The residue that stands out on this surface is an exposed tyrosine with acids on nearly every side, a greasy ring in a field of negative charge. The target is an acyl carrier protein from Alphaproteobacteria, a small helical protein that ferries growing fatty acyl chains between enzymes. The binder is a 73-residue minibinder. All structures and all calls on binding here are computed: a structure prediction model's confidence in the interface stands in for any lab test, so whether these designs really bind is unknown.

Target sequence: MTGRTTVIDIANGVREVIEYHLGAAKAGMTEDARLTDLGADSIDLYELVMSLEEKFNINIDDRDAQRLTTVGDTIEFIKSRLS

Starting binder: SSELLIRYFWYLADDFKKGLVTEEEIIEKFERLPTDKAKEILKHVADVASSPESKRLVEIVREVLAEKAAEAQ

Modelled complex:
Amino acid sequence: MTGRTTVIDIANGVREVIEYHLGAAKAGMTEDARLTDLGADSIDLYELVMSLEEKFNINIDDRDAQRLTTVGDTIEFIKSRLS
Amino acid sequence: SSELLIRYFWYLADDFKKGLVTEEEIIEKFERLPTDKAKEILKHVADVASSPESKRLVEIVREVLAEKAAEAQ
């Protein structure tokens, strides 16, 4: 199941970026966890999104960035751009 | 994307006006940007930055770019 390995890598990569920018413990990063509840302010969110663009070599516009509410939303968005 | 960079600039200017970030923090943030992204910010905001805070941020981006250019020499 080669696709499952790619999905695991995406989820881990997203959590690493969030941990780096927000300092949140991985134990608290459930898929339902809201980025703002993990400590993100508006500046943090833009820096986080720009780091995701760099890490995954994708383009994220402002409209899409505003829709990234939770850890899970973020993982699913990255998956959709890489599929 | 350019939209993200432009929003990032204006949110920083707003936080600076509110006293939520220091000038030193803003300098450090702009220093971390790749040169091409810092240039992209100026392209879109330099002509429209009218407040003292946004004008100061434009000055900081210019100073950061000058420093990066000097280091490349």
């Amino acid at each position: 199941m080669t696709g499952r390995t790619t999905v695991i890598d995406i989820a881990n990569g997203v959590r690493e970026v969030i941990e780096y920018h927000l300092g949140a413990a991985k134990a608290g990063m459930t898929e339902d966890a809201r980025l703002t509840d993990l400590g993100a302010d508006s500046i943090d969110l833009y820096e986080l999104v720009m780091s995701l663009e760099e890490k995954f070599n994708i383009n994220i516009d402002d409209r899409d960035a505003q829709r990234l509410t939770t850890v899970g939303d973020t993982i699913e968005f990255i998956k959709s751009r890489l599929s | 994307s350019s939209e993200l960079l432009i929003r990032y600039f204006w949110y920083l200017a707003d936080d600076f006006k509110k006293g939520l970030v220091t000038e030193e923090e803003i300098i450090e943030k702009f220093e971390r940007l790749p040169t091409d992204k810092a240039k992209e910010i100026l392209k879109h905001v330099a002509d429209v930055a009218s407040s003292p805070e946004s004008k100061r941020l434009v000055e900081i981006v210019r100073e950061v770019l000058a420093e990066k250019a000097a280091e490349a020499q």

That tyrosine is the target's Y46. Around it lie the target's I43, V49 and M50, which are greasy, and D44, E47, E53, E54, D61 and D62, which are acidic. The binder lays its helix 1 across this patch, with helices 2 and 3 reaching the edges. Each step below is compared with the baseline, meaning the best design so far, and the baseline changes only when a step is predicted to beat it.

Step 1 is L4I plus Y11K, both on the binder's helix 1. Adding this pair to the binder should make binding far weaker, so the starting design remains the baseline. There, L4 sits against the target's Y46, V49, M50, E53 and I60, while Y11 covers S42, I43 and Y46. With the pair in place, the model can't settle on a reliable docking. A likely factor is that lysine's charge is a poor swap for an aromatic ring on greasy I43 and Y46, though L4I came along and can't be cleared.

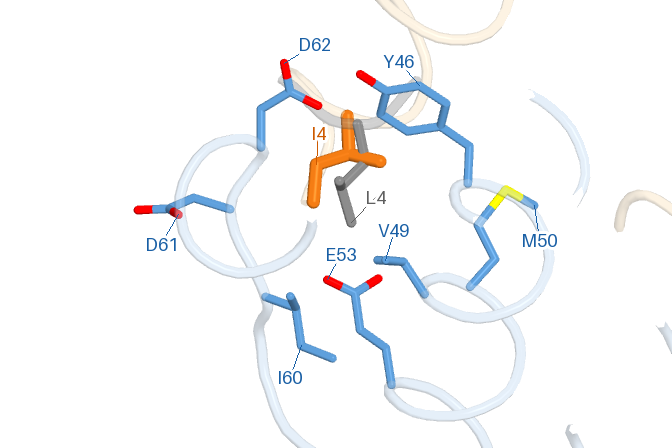
Close-up of L4I, with the old side chain in gray, the new one in orange and target residues Y46, V49, M50, E53, I60, D61 and D62 in blue. In every panel, a dashed line is a polar contact in that particular model; the text follows the consensus of the predictions, so the two can differ.

Step 2 is S1L, at the loop that starts the binder, plus Y11W on helix 1. Following these mutations, the binder–target complex is predicted to show badly impaired binding, and the baseline stays put. S1 uses its backbone to hydrogen-bond the target's E53 and its side chain to hydrogen-bond the backbone of I60. Leucine's side chain can't make that second bond, which may contribute. Y11W keeps an aromatic but a bulkier one, and with no trustworthy pose, the two effects can't be separated.

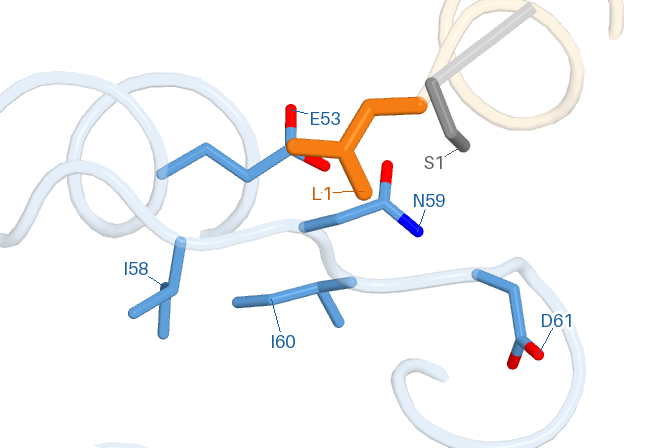
Close-up of S1L, the variant laid onto the earlier design's pose, with target residues E53, I58, N59, I60 and D61.

Step 3 is S1R plus E3I, at the same end of the binder. With this pair, the overall complex seems much more loosely bound in the prediction, and the baseline is kept. E3, on helix 1, sits uncomfortably close to the target's D61, a fellow acid, but its side chain also hydrogen-bonds the backbone of D62. Isoleucine would remove the repulsion and the hydrogen bond together, and losing the bond may be the costlier part. The interface is no longer placed with confidence, so S1R's share is unknown.

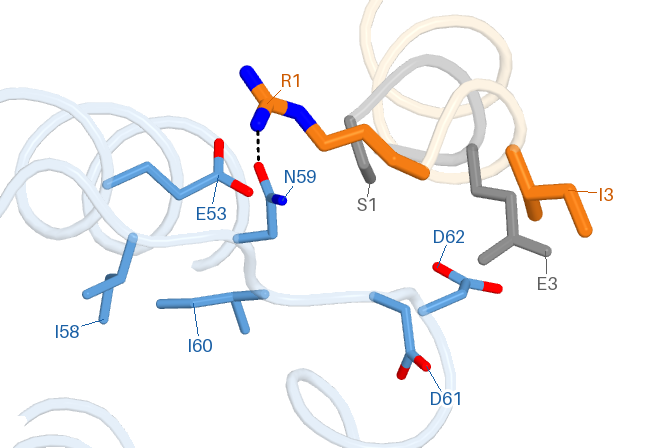
Close-up of S1R and E3I, with target residues E53, I58, N59, I60, D61 and D62.

Step 4 is Y11K plus D15M, one turn apart on helix 1. In this variant, recognition of the target is predicted to be far poorer than in the baseline, which doesn't change. Y11 has the same three neighbors as before (S42, I43 and Y46), while D15 only grazes I43. The complex again fails to resolve. Lysine at 11 has now appeared in two poor pairs with different partners, which fits the idea that a charge is unwelcome there, without proving it.

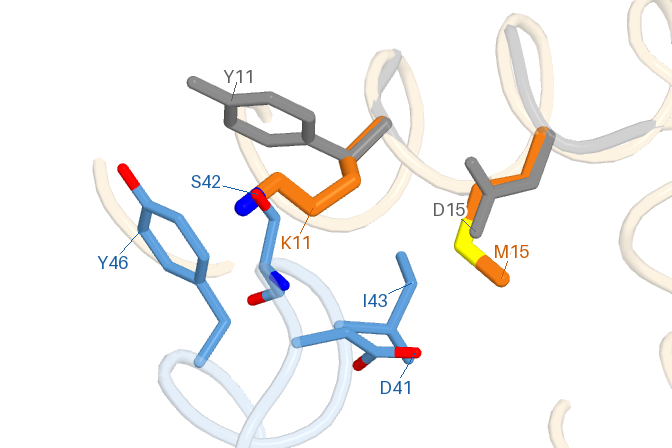
Close-up of Y11K and D15M, the variant laid onto the earlier design's pose, with target residues D41, S42, I43 and Y46.

Step 5 is E3L plus R7W, both on helix 1. It is binding to the target that is assessed, and this variant is predicted to bind much less strongly than the baseline, which carries on. R7 lies along the target's Y46 and forms a salt bridge with D62. Tryptophan could still cover a tyrosine but has no positive charge to offer the acid, a plausible reason for the drop. E3L also gives up E3's hydrogen bond to the backbone of D62, and without a dependable pose the blame can't be divided.

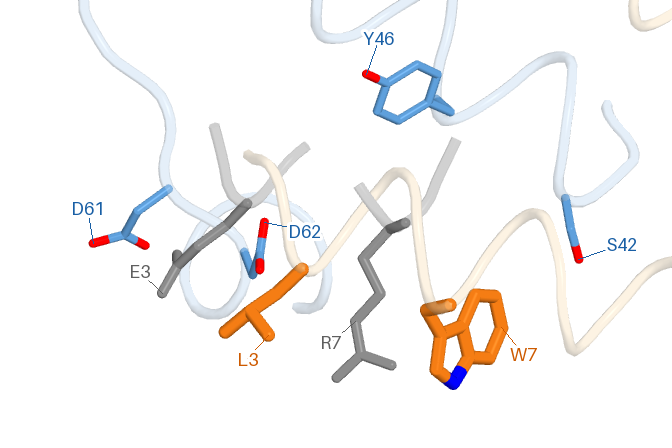
Close-up of R7W and E3L, with target residues S42, Y46, D61 and D62.

Step 6 is E71A, alone, on the binder's helix 4. Adding it to the binder should make binding no different, so the baseline is left alone. E71 has no lasting contact with the target, and neither does A71. Trimming a side chain that faces away from the interface would be expected to matter little.

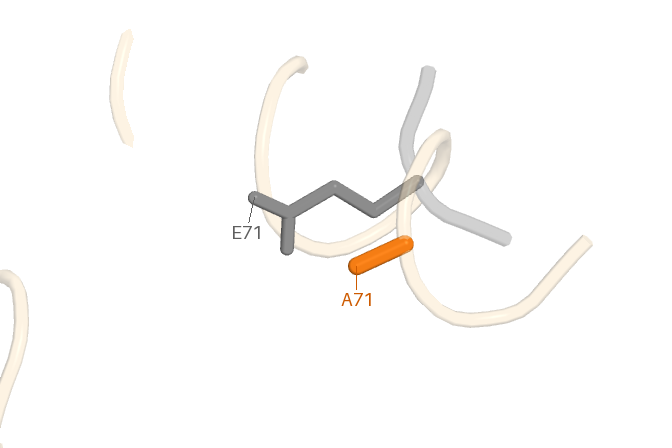
Close-up of E71A, where no target residue is close enough to be drawn.

Step 7 is Y8V on helix 1 plus K37L on helix 3. Following these, the complex is predicted to show severely impaired binding, and the baseline holds. Y8 nestles among the target's I43, Y46, E47 and M50 and also hydrogen-bonds E47. K37 makes a salt bridge with E54. Valine is smaller and can't hydrogen-bond through its side chain, and leucine has no charge, so both swaps give something up. The model finds no docking it trusts, so it can't say which loss matters more.

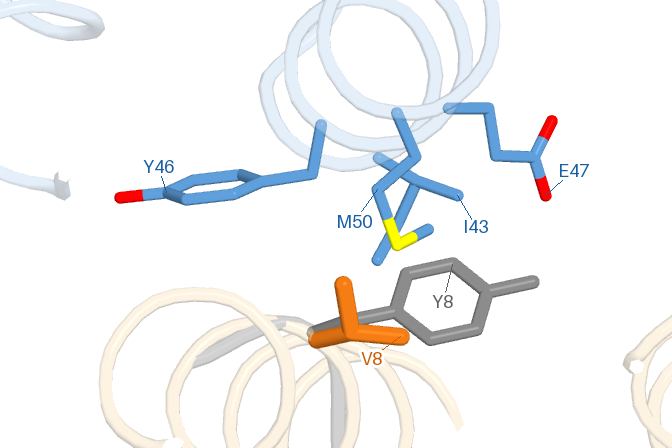
Close-up of Y8V, the variant laid onto the earlier design's pose, with target residues I43, Y46, E47 and M50.

Step 8 is Y11I on helix 1 plus V21I in the loop after it. With this pair, the overall complex seems more tightly bound in the prediction, and it becomes the new baseline. I11 keeps Y11's contacts with the target's I43 and Y46 and drops the one with S42. I21 now just brushes I43, where V21 reached nothing. A greasy, more compact side chain may suit position 11, but V21I arrived with it, so the gain belongs to the pair.

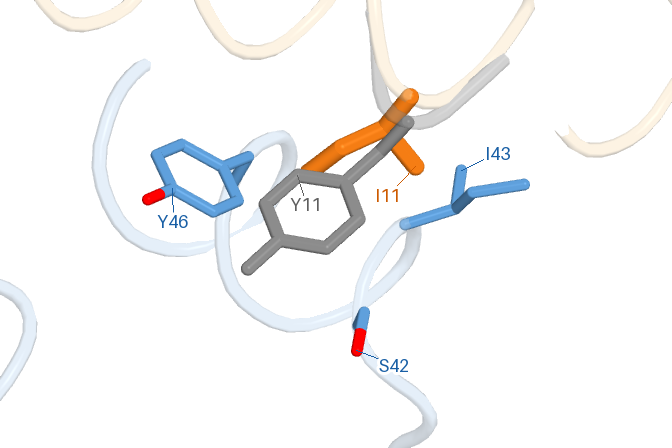
Close-up of Y11I, with target residues S42, I43 and Y46.

Step 9 is L5K on helix 1 plus K29R on helix 2. In this variant, recognition of the target is predicted to improve on the baseline, and both mutations are carried forward. K5 still lies against the target's M50, as L5 did. K29 held a salt bridge with E47 alone, whereas R29 bridges both D44 and E47. More positive charge facing an acidic surface is a reasonable explanation, though the step doesn't show which mutation does more. Nearby, R32 comes to rest on Y20 and E3 no longer crowds D61.

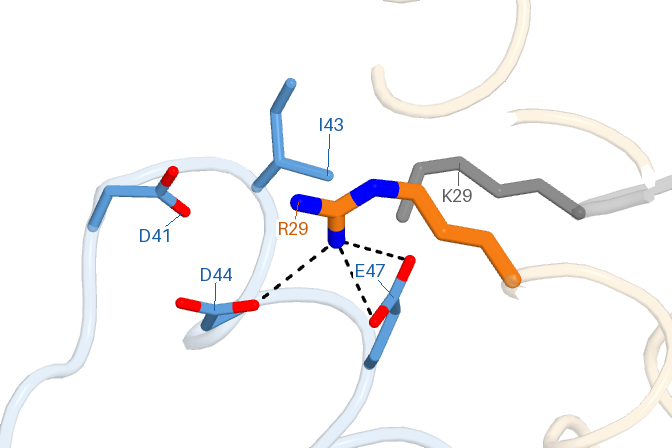
Close-up of K29R, with target residues D41, I43, D44 and E47.

Step 10 is L12F on helix 1 plus D36A on helix 3. The variant is predicted to bind far less strongly than the baseline, so neither mutation is kept. L12 and F12 both touch the target's I43. D36 sits near E54, acid beside acid, and alanine takes that repulsion away. On paper neither change looks damaging, so the contacts don't explain the drop. The larger phenylalanine ring may fit poorly, but that's a guess.

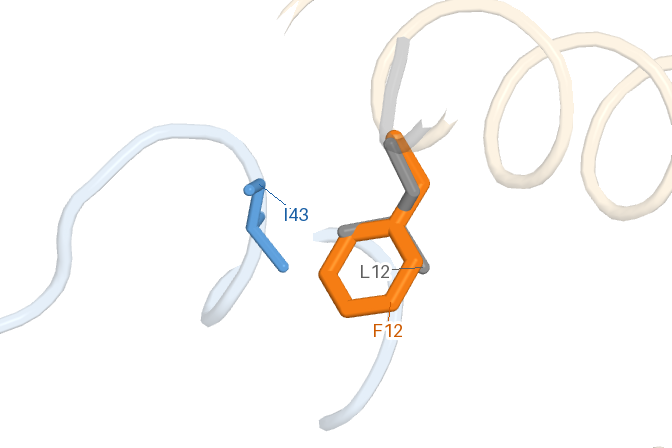
Close-up of L12F, with target residue I43.

Step 11 is K37P, alone, near the start of helix 3. Adding it to the binder should make binding tighter, and this is the new baseline. K37 lies against the target's M50, E53 and E54 and has a salt bridge with E53, while P37 touches only M50. That looks like a loss, except that K5 now makes a salt bridge with E53. The charge pairing may simply have changed hands, which accounts for the lack of harm better than it accounts for the gain.

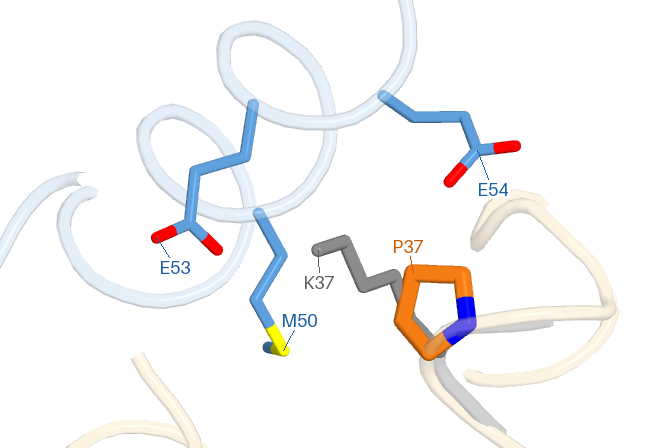
Close-up of K37P, with target residues M50, E53 and E54.

Step 12 is R32W at the end of helix 2 plus P34E in the loop that follows. Following these, the complex is predicted to show heavily impaired binding, and the baseline stays. R32 rests on the target's Y20 and hydrogen-bonds it through its backbone; W32 shifts to H21 and E47. P34 sits against S51 and E54, and E34 touches neither. Taking away a positive charge and adding a negative one is a poor match for an acidic surface, whichever mutation costs more.

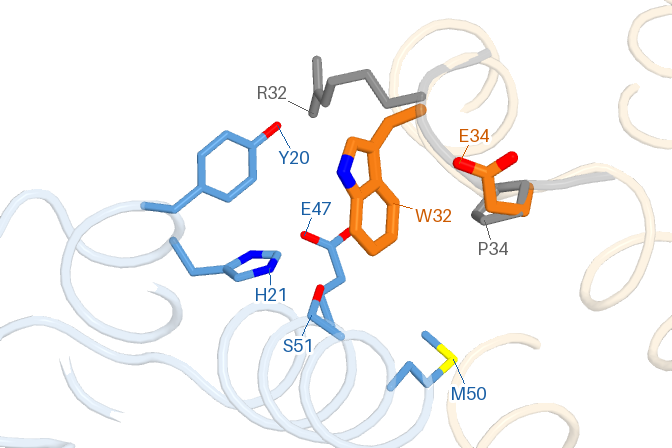
Close-up of R32W and P34E, the old binder laid onto the new pose, with target residues Y20, H21, E47, M50 and S51.

Step 13 is I11Y on helix 1 plus R29K on helix 2, which restores the starting residue at both positions. With this pair, the overall complex seems much more loosely bound in the prediction, so I11 and R29 remain. Tyrosine and isoleucine at 11 both lie on the target's Y46. K29 keeps the salt bridge with E47 but loses the one with D44, and that lost pairing may be part of the cost. The two reversals weren't tried separately.

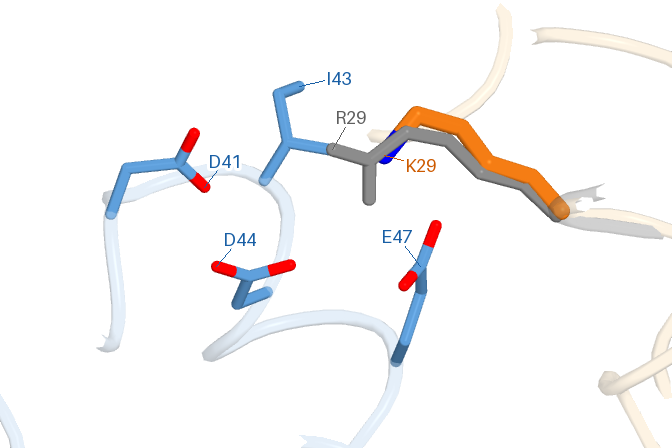
Close-up of R29K, with target residues D41, I43, D44 and E47.

Step 14 is S2I plus K17E, at opposite ends of helix 1. In this variant, recognition of the target is predicted to equal that of the baseline, which is retained. None of the four side chains, old or new, holds a contact with the target. Even a charge reversal at 17 goes unnoticed, presumably because it's too far from the acids to matter.

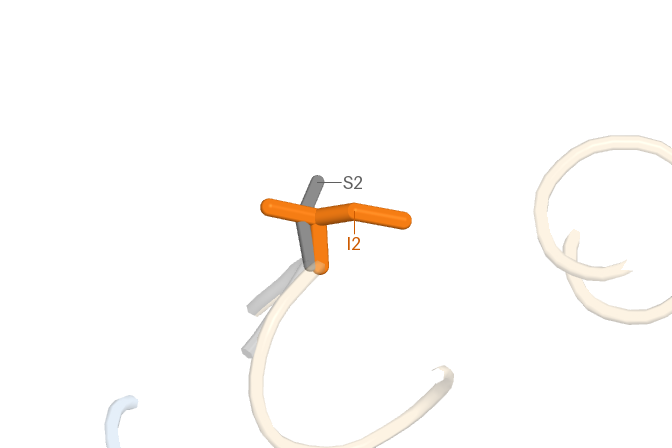
Close-up of S2I, where no target residue is close enough to be drawn.

Step 15 is D15G on helix 1 plus K39E on helix 3. The variant is predicted to bind about as strongly as the baseline, so nothing is carried forward. D15 has only a glancing touch on the target's I43, which glycine loses, and position 39 reaches nothing in either form. S1 also slips off D61. These are small losses at the margin, in keeping with a flat result.

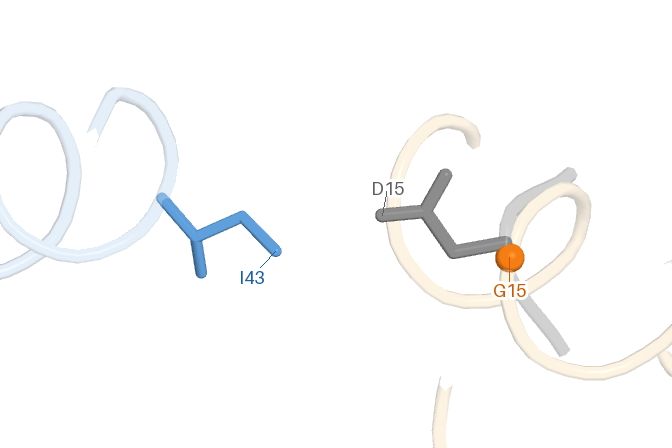
Close-up of D15G, with target residue I43.

Step 16 is L4A plus Y8F, both in the middle of the helix 1 contact. Adding them to the binder should make binding far weaker, and the baseline is unchanged. L4 covers the target's Y46 and V49, but A4 reaches only Y46. F8 keeps all of Y8's neighbors (I43, Y46, E47 and M50) but loses the hydrogen bond to E47. R32 picks up a salt bridge with E47, which evidently doesn't make up for it. Lost greasy surface and a lost polar contact are both credible causes.

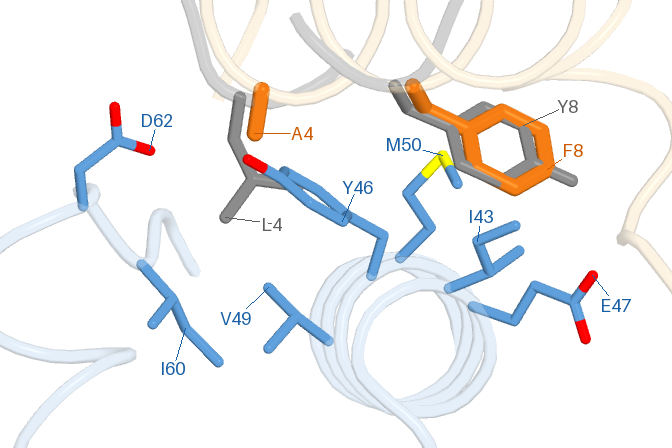
Close-up of Y8F and L4A, with target residues I43, Y46, E47, V49, M50, I60 and D62.

Step 17 is E23A, alone, on helix 2. Following it, the complex is predicted to show essentially unchanged binding, and the baseline stands. Neither E23 nor A23 meets the target. P37 picks up a contact with E54, but that doesn't shift the prediction.

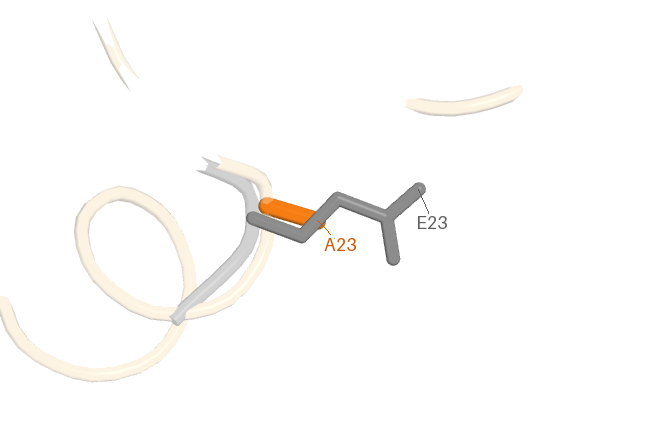
Close-up of E23A, where no target residue is close enough to be drawn.

The overall best is therefore the design from step 11, which carries Y11I, V21I, L5K, K29R and K37P. It is predicted to bind far better than the starting design, with a confidently placed interface.

Final binder: SSELKIRYFWILADDFKKGLITEEEIIERFERLPTDPAKEILKHVADVASSPESKRLVEIVREVLAEKAAEAQ

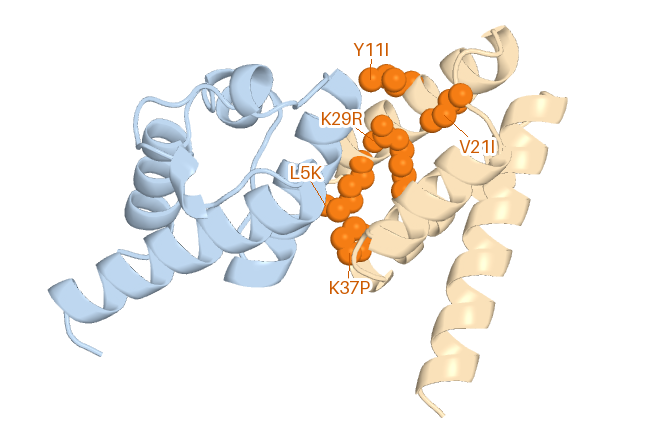
The whole final complex, with the target in pale blue, the binder in pale orange and the side chains that differ from the start as orange spheres.

So what does this target want from a binder, as far as the predictions go? First, a greasy strip along helix 1 to cover the target's Y46 and its neighbors. Leucine is favored at 4, since the pairs containing isoleucine or alanine there both fall well behind. Isoleucine is favored at 11 over tyrosine, lysine or tryptophan, and leucine at 12 over phenylalanine. Position 8 seems to want tyrosine, which combines a ring for the greasy patch with a hydrogen bond to E47; the pairs with valine or phenylalanine there do badly. All of these were tested alongside other mutations, so treat them as strong hints.

Second, positive charge placed where the acids are. In the final model R7 pairs with D62, K5 with E53, and R29 with both D44 and E47. Arginine at 29 looks better than lysine, again only from paired mutations. Charge isn't a cure-all, though: K37P is the one gain that comes from a single mutation, and it removes a lysine.

Third, care at the edges. S1 and E3 sit near the target's E53 and the stretch from I60 to D62, and every replacement tried there belongs to a poor pair. R32 and P34 also look worth keeping, though they were only changed together.

What to avoid, then, is a charge in the greasy strip at 11, a new acid facing the acidic surface, as in the pair with P34E, and bulkier rings at 11 or 12. Positions 2, 17, 23, 39 and 71 tolerate the changes tried, and so does 15 when it becomes glycine, so they're better places to adjust other properties than to look for tighter predicted binding.